# Designing a minibinder against a DUF3368 domain-containing protein

Target, a bacterial DUF3368 domain-containing protein: MPETEELVINTGPLLALIAGIGDLSLLELLYKRVLVPFEVCQEIEAGGSSDFGVSEFRRSNFIEKRSNPLTITPFLRNALDLGEASVIQLALDENIHTAKKDGFGFSMREAISRMQSQGIYLSQKVVDFALKQVNEM

Starting binder: GLTREEIKRKAAEAKEETFKIPPSSKRNDALSLINILQVAIRKGVKVPMLEILLGIAQGAYRDAYEEAEANQ

This is the structural model for those sequences.
Amino acid sequence: MPETEELVINTGPLLALIAGIGDLSLLELLYKRVLVPFEVCQEIEAGGSSDFGVSEFRRSNFIEKRSNPLTITPFLRNALDLGEASVIQLALDENIHTAKKDGFGFSMREAISRMQSQGIYLSQKVVDFALKQVNEM
Amino acid sequence: GLTREEIKRKAAEAKEETFKIPPSSKRNDALSLINILQVAIRKGVKVPMLEILLGIAQGAYRDAYEEAEANQ
Repeated sequence: MPETEELVINTGPLLALIAGIGDLSLLELLYKRVLVPFEVCQEIEAGGSSDFGVSEFRRSNFIEKRSNPLTITPFLRNALDLGEASVIQLALDENIHTAKKDGFGFSMREAISRMQSQGIYLSQKVVDFALKQVNEM
Repeated sequence: GLTREEIKRKAAEAKEETFKIPPSSKRNDALSLINILQVAIRKGVKVPMLEILLGIAQGAYRDAYEEAEANQ
């Protein structure tokens, strides 16, 4: 099922899992790949004097912590905060990469469906924008 | 296991940490958390705080939705 293949996770849910359960090992049990955008990694690391969750995050070696900043479309960046926009952009980039690697044609509709099944909220405005960019209505 | 009071304290801490972000992002974060916890339930994973954390996430989703509607 797509919902158990990979997860791209934002700061909020990540810290909530640490607070409620004590670590991130649940994610390793549930998903084959867990990805965190560079922008989210920086947000977690920049926790200031309250470094809640930083050591648990650092110890989670199963998490693919991206080291390079994303190119985030202006639409997403203007519509959403940086963390949320980076999660959506990374999920999209991964769907494009996978289609290319596997020799399949890329479909924005399928990418949107996979992201939604992974718990990524996409407003109708974001969905319409994405579909318009690739002429898939 | 955890006492009822310890569960309440951990739940309050989780709520505080999860939802310090801007109001426009709280709904999406709550939905993401709900999805993760529902996957755990469907897979039969047994975690002491699972259902309580799910309830907190569902409540946060409702609160964030109502806040977003009020600010339109």

All structures and binding outcomes here come from computational prediction, not measurement.

## Trial 1: S32W and M49T

If the binder took S32W and M49T, would predicted binding suffer?

Result: Yes, severely, so the starting design remains the template. Binder S32 rests against target P13, while W32 also reaches target I9, N10, V87, G119 and I120. Binder T49 replaces a nonpolar contact with a hydrogen bond to the target's G20 backbone. Binder I36 and K43 lose contacts, perhaps because tryptophan props the helix away, but either edit could be responsible.

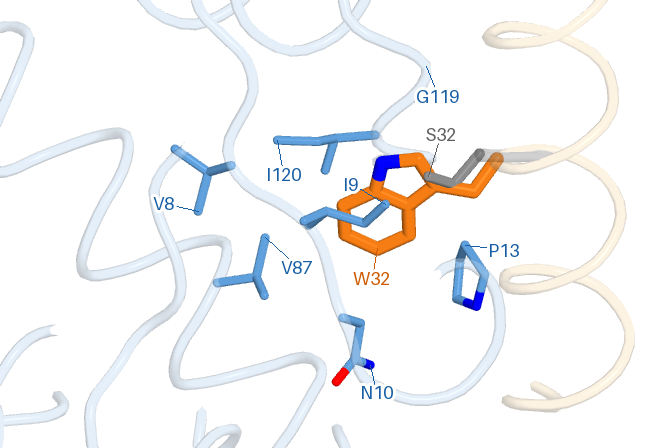
S32W near target I9, N10, P13 and G119, with the old side chain gray, the new one orange and target residues blue. Each close-up shows one of several predicted models, with close polar atoms joined by dashes; the text counts only contacts that most of the models share.

## Trial 2: E13L and T18Y

Do E13L and T18Y weaken the predicted interaction?

Result: No, it is essentially unaffected, and the template stays. In the binder's first helix, E13 only grazes target A19, whereas L13 settles against target A19 and F52. Binder Y18 loosens threonine's contact with target A16, so the changes may offset each other.

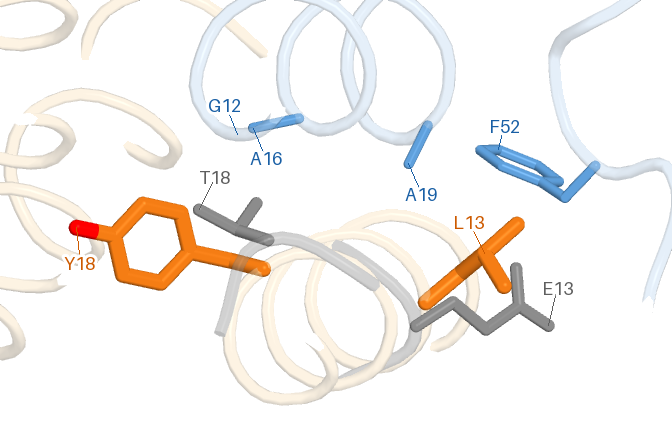
E13L and T18Y with target A16, A19 and F52.

## Trial 3: P22Q

Does P22Q make the binder less effective in the prediction?

Result: No, it is about equally effective, and proline stays. This binder loop position brushes target D81 before the edit and target E43 after it, suggesting that neither side chain contributes much.

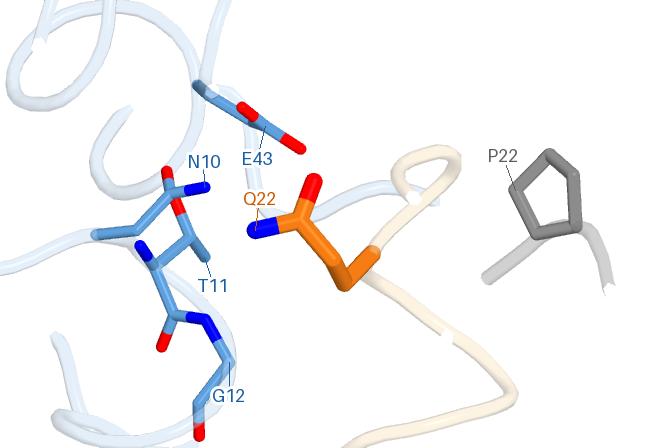
P22Q near target N10 and E43, with the old binder laid onto the new pose.

## Trial 4: L37I and K43L

Does predicted binding rise after L37I and K43L?

Result: No, it falls sharply, and both are discarded. In the template's second helix, L37 skims target L17 and L26, and K43 lies against target L30. The variant cannot be placed reliably on the target, so contacts cannot explain the loss.

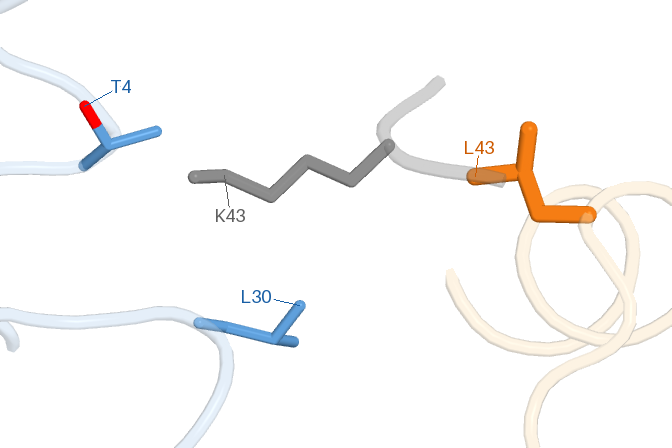
K43L near target T4 and L30, with the variant laid onto the earlier design's pose.

## Trial 5: K43R

Is K43R a predicted gain, loss or wash?

Result: A wash, so lysine stays. Arginine keeps the positive charge but only brushes target L29 and L30. Close contact between this binder position and target L30 seems dispensable.

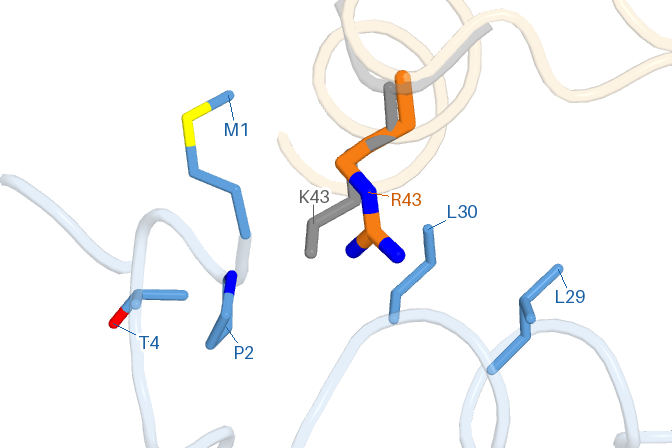
K43R beside target L29 and L30.

## Trial 6: S32Q

Does S32Q weaken predicted binding?

Result: No, it strengthens it, and this becomes the template. Binder Q32 keeps serine's contact with target P13, adds target I9 and G119, and hydrogen-bonds to the target backbone at V8, N10 and Q118. Glutamine's amide both donates and accepts hydrogen bonds, and its length probably reaches backbone groups that serine cannot.

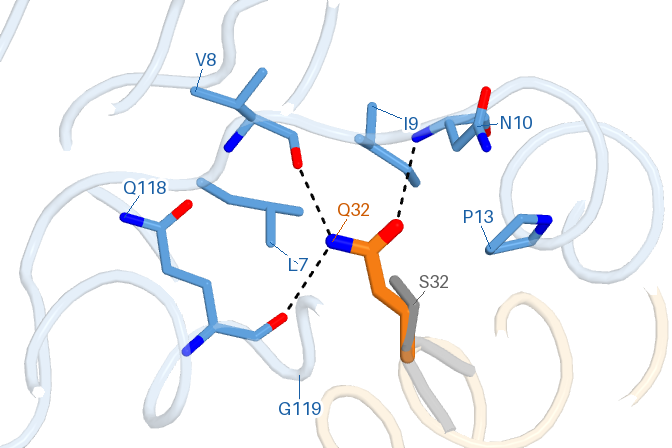
S32Q among target V8, I9, N10, P13 and Q118.

## Trial 7: E69K

If E69K were made, would predicted binding suffer?

Result: No, it would hold steady, and the template is unchanged. Neither residue makes lasting contact with the target from this spot near the binder's C-terminus, which likely explains why reversing the charge matters little.

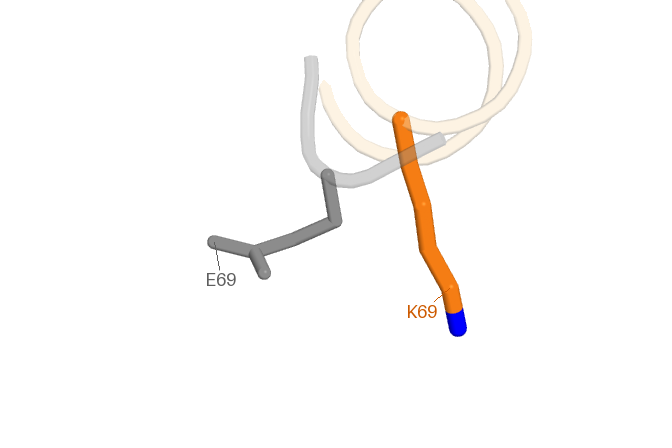
E69K, with no target residue close enough to draw.

## Trial 8: I36F

Does I36F weaken the modelled interaction?

Result: Yes, greatly, so isoleucine stays. Binder I36 nestles among target L7, I9, L17 and L27. F36 holds none of these contacts, and the binder moves to a different position. The rigid ring is probably too bulky for this hydrophobic hollow.

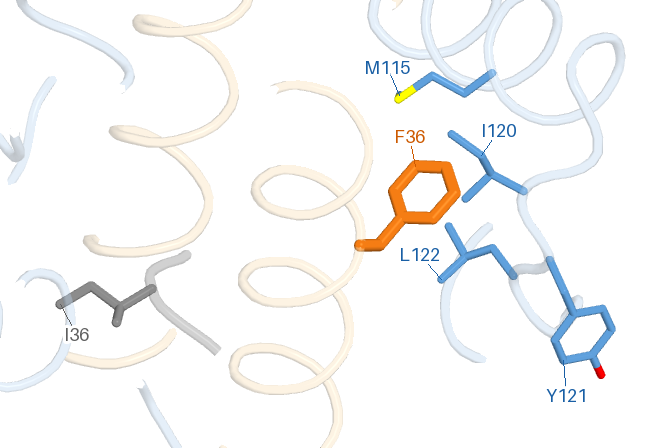
I36F with target M115, I120, Y121 and L122, the old binder laid onto the new pose.

## Trial 9: A14L and R42E

Do A14L and R42E leave the binder less effective in the prediction?

Result: No, more effective, and both enter the template. Binder position 14 has no persistent target contact before or after, and R42E gives up a salt bridge with target E3. The binder resettles, with its K15 hydrogen-bonding to target Y121 and its F19 leaning on that ring. The new arrangement may explain the gain, but neither edit can be credited alone.

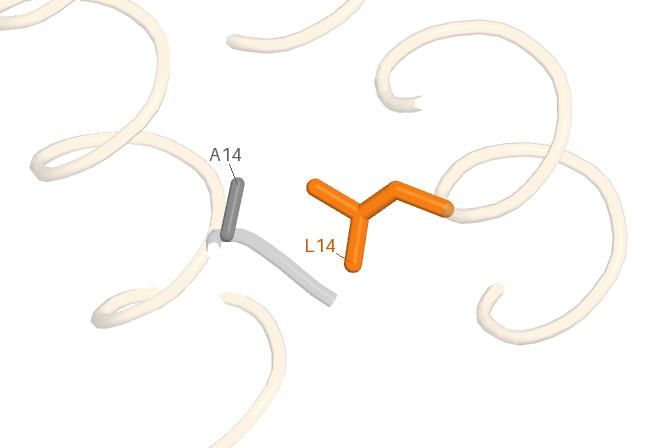
A14L, with the old binder laid onto the new pose and no target residue close enough to draw.

## Trial 10: L31A

Does predicted binding rise after L31A?

Result: No, it falls, and leucine stays. Binder L31 lies against target Y121, while the shorter alanine merely grazes target G119. Binder K15 and F19 also lose target Y121, although P23, R27 and N28 move against it. Leucine may hold the ring in a favorable arrangement.

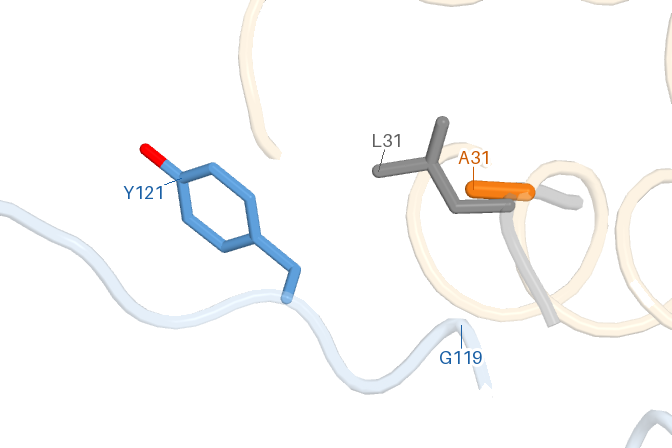
L31A beside target G119 and Y121.

## Trial 11: F19W and I56E

Are F19W and I56E together a predicted gain, loss or wash?

Result: A wash, and neither is kept. Binder W19 meets target Y121 as phenylalanine does. In the third helix, binder I56 covers target A16, L17, G20 and I21. E56 retains only target G20 but hydrogen-bonds to its backbone, which may partly compensate.

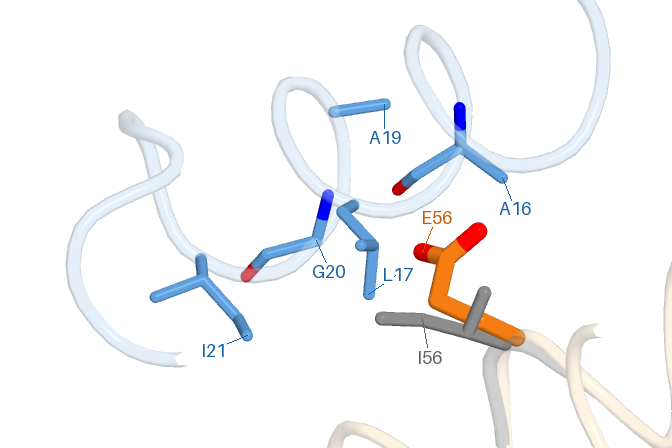
I56E near target A16, L17, G20 and I21.

## Trial 12: D29S

Does D29S weaken predicted binding?

Result: No, it strengthens it, and the template takes S29. Both side chains sit against target G12 and P13, and binder V39 gains target M1, so the contacts explain little. A small, neutral residue may be easier to bury here than a charged one.

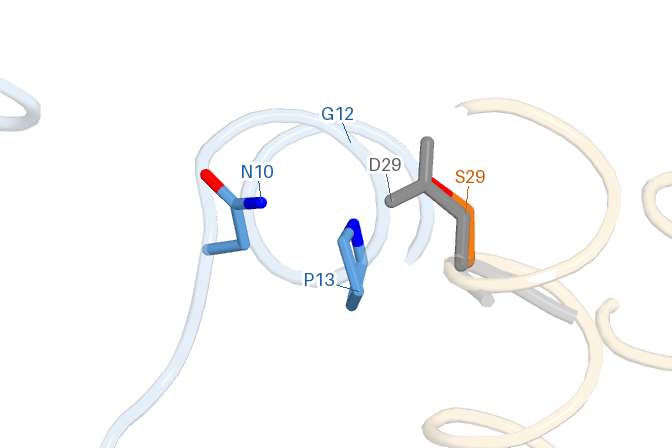
D29S beside target N10, G12 and P13.

## Trial 13: L31D

If L31D were made, would predicted binding suffer?

Result: Yes, and leucine stays. Like alanine, aspartate gives up target Y121 and only skims target G119, while binder K15 and F19 again lose the tyrosine. The shared pattern points to missing hydrophobic bulk more than to added charge.

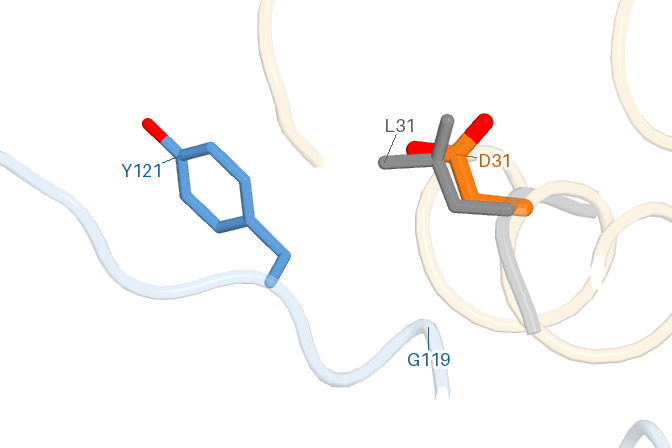
L31D beside target G119 and Y121.

## Trial 14: L53M

Does L53M weaken the predicted interaction?

Result: No, it is essentially unaffected, and the template stays. Both residues touch target L26 from the binder's third helix, consistent with their similar size and nonpolar character.

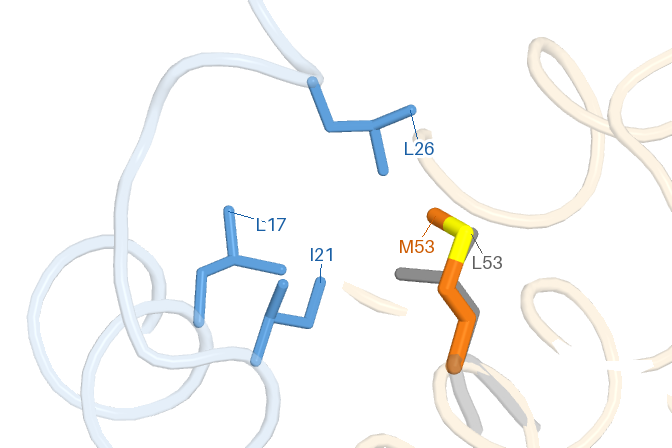
L53M near target L17, I21 and L26.

## Trial 15: Q32V and I36L

Do Q32V and I36L make the binder less effective in the prediction?

Result: No, it is about equally effective, and neither is kept. Binder V32 touches target P13 but loses glutamine's backbone hydrogen bonds. Binder L36 keeps target L27 and trades target L7 for L17 and Y31. That repacking might offset the lost bonds, though neither edit is tested alone.

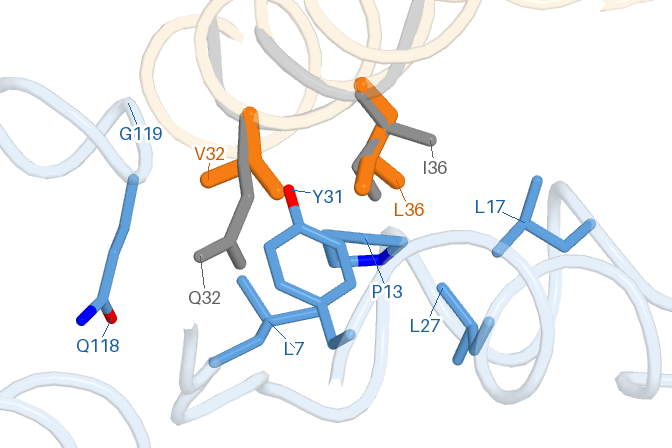
Q32V and I36L among target L7, P13, L17, L27 and Y31.

## Trial 16: Q32N

Does predicted binding rise after Q32N?

Result: No, it falls, and glutamine stays. Binder N32 keeps target P13 but loses target I9 and the backbone hydrogen bonds to target V8, N10 and Q118. One carbon shorter, it probably leaves a polar amide without partners, a cost valine would not pay.

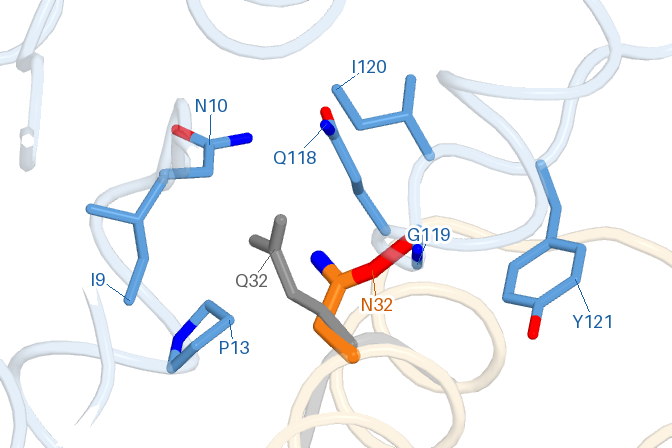
Q32N near target I9, N10, P13 and Q118.

## Trial 17: F19Y

Is F19Y a predicted gain, loss or wash?

Result: A wash, so phenylalanine stays. Either ring rests against target Y121. Binder K15 loses its hydrogen bond to that residue while binder R27 and N28 gain contact with it, suggesting that the bond is replaceable.

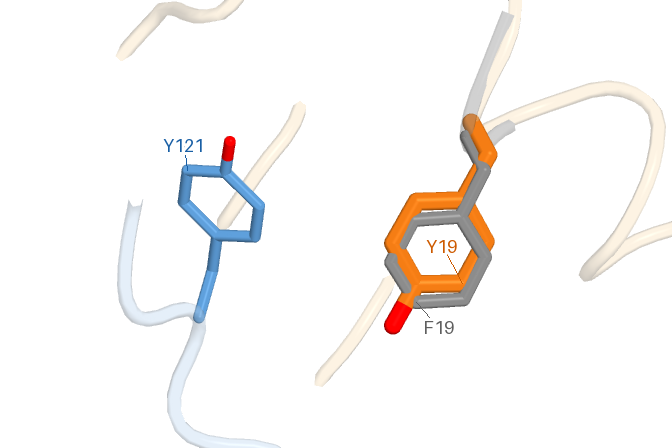
F19Y beside target Y121.

## Trial 18: K15R

Does K15R weaken predicted binding?

Result: No, binding looks unaffected, and lysine stays. Both long, basic side chains hydrogen-bond to target Y121, so arginine apparently does the same job.

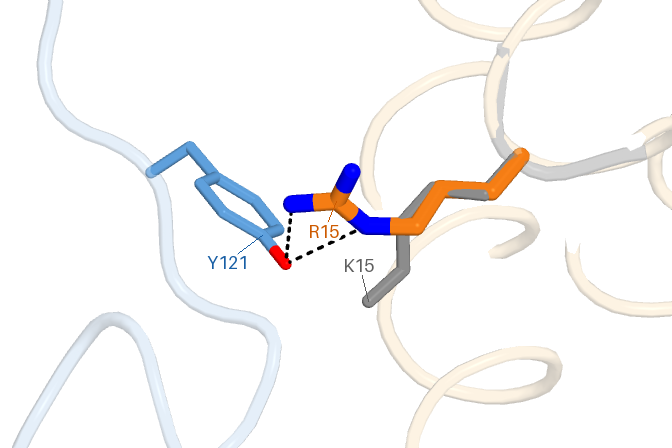
K15R beside target Y121.

## The final design

The best design is the template from trial 12, carrying A14L, D29S, S32Q and R42E. It is predicted to bind far better than the starting binder, with a confidently modelled interface.

Final binder: GLTREEIKRKAAELKEETFKIPPSSKRNSALQLINILQVAIEKGVKVPMLEILLGIAQGAYRDAYEEAEANQ

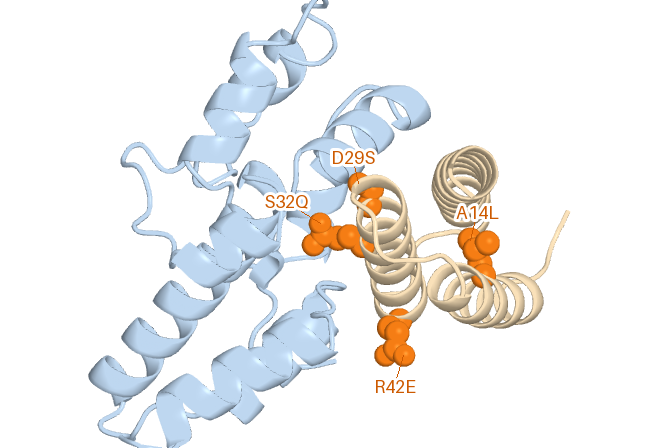
The final complex, with the target pale blue, the binder pale orange and side chains that differ from the start as orange spheres.

## What this target wants

The predictions favor an interface carried by the binder's second helix. Glutamine at binder position 32 reaches the target backbone at V8, N10 and Q118. Position 36 suits a branched aliphatic residue facing target L7 and L27, and position 29 prefers serine to aspartate against target G12 and P13.

Target Y121 favors leucine at binder position 31. It is also flanked by an aromatic residue at binder position 19 and lysine or arginine at 15, an arrangement that arrives with the A14L and R42E pair. Binder M49, L53 and I56 cover the nonpolar patch around target I21 and L26, with some tolerance for substitution.

The predictions argue against phenylalanine at binder position 36, asparagine at 32, and alanine or aspartate at 31. They also disfavor S32W with M49T and L37I with K43L, though only as pairs.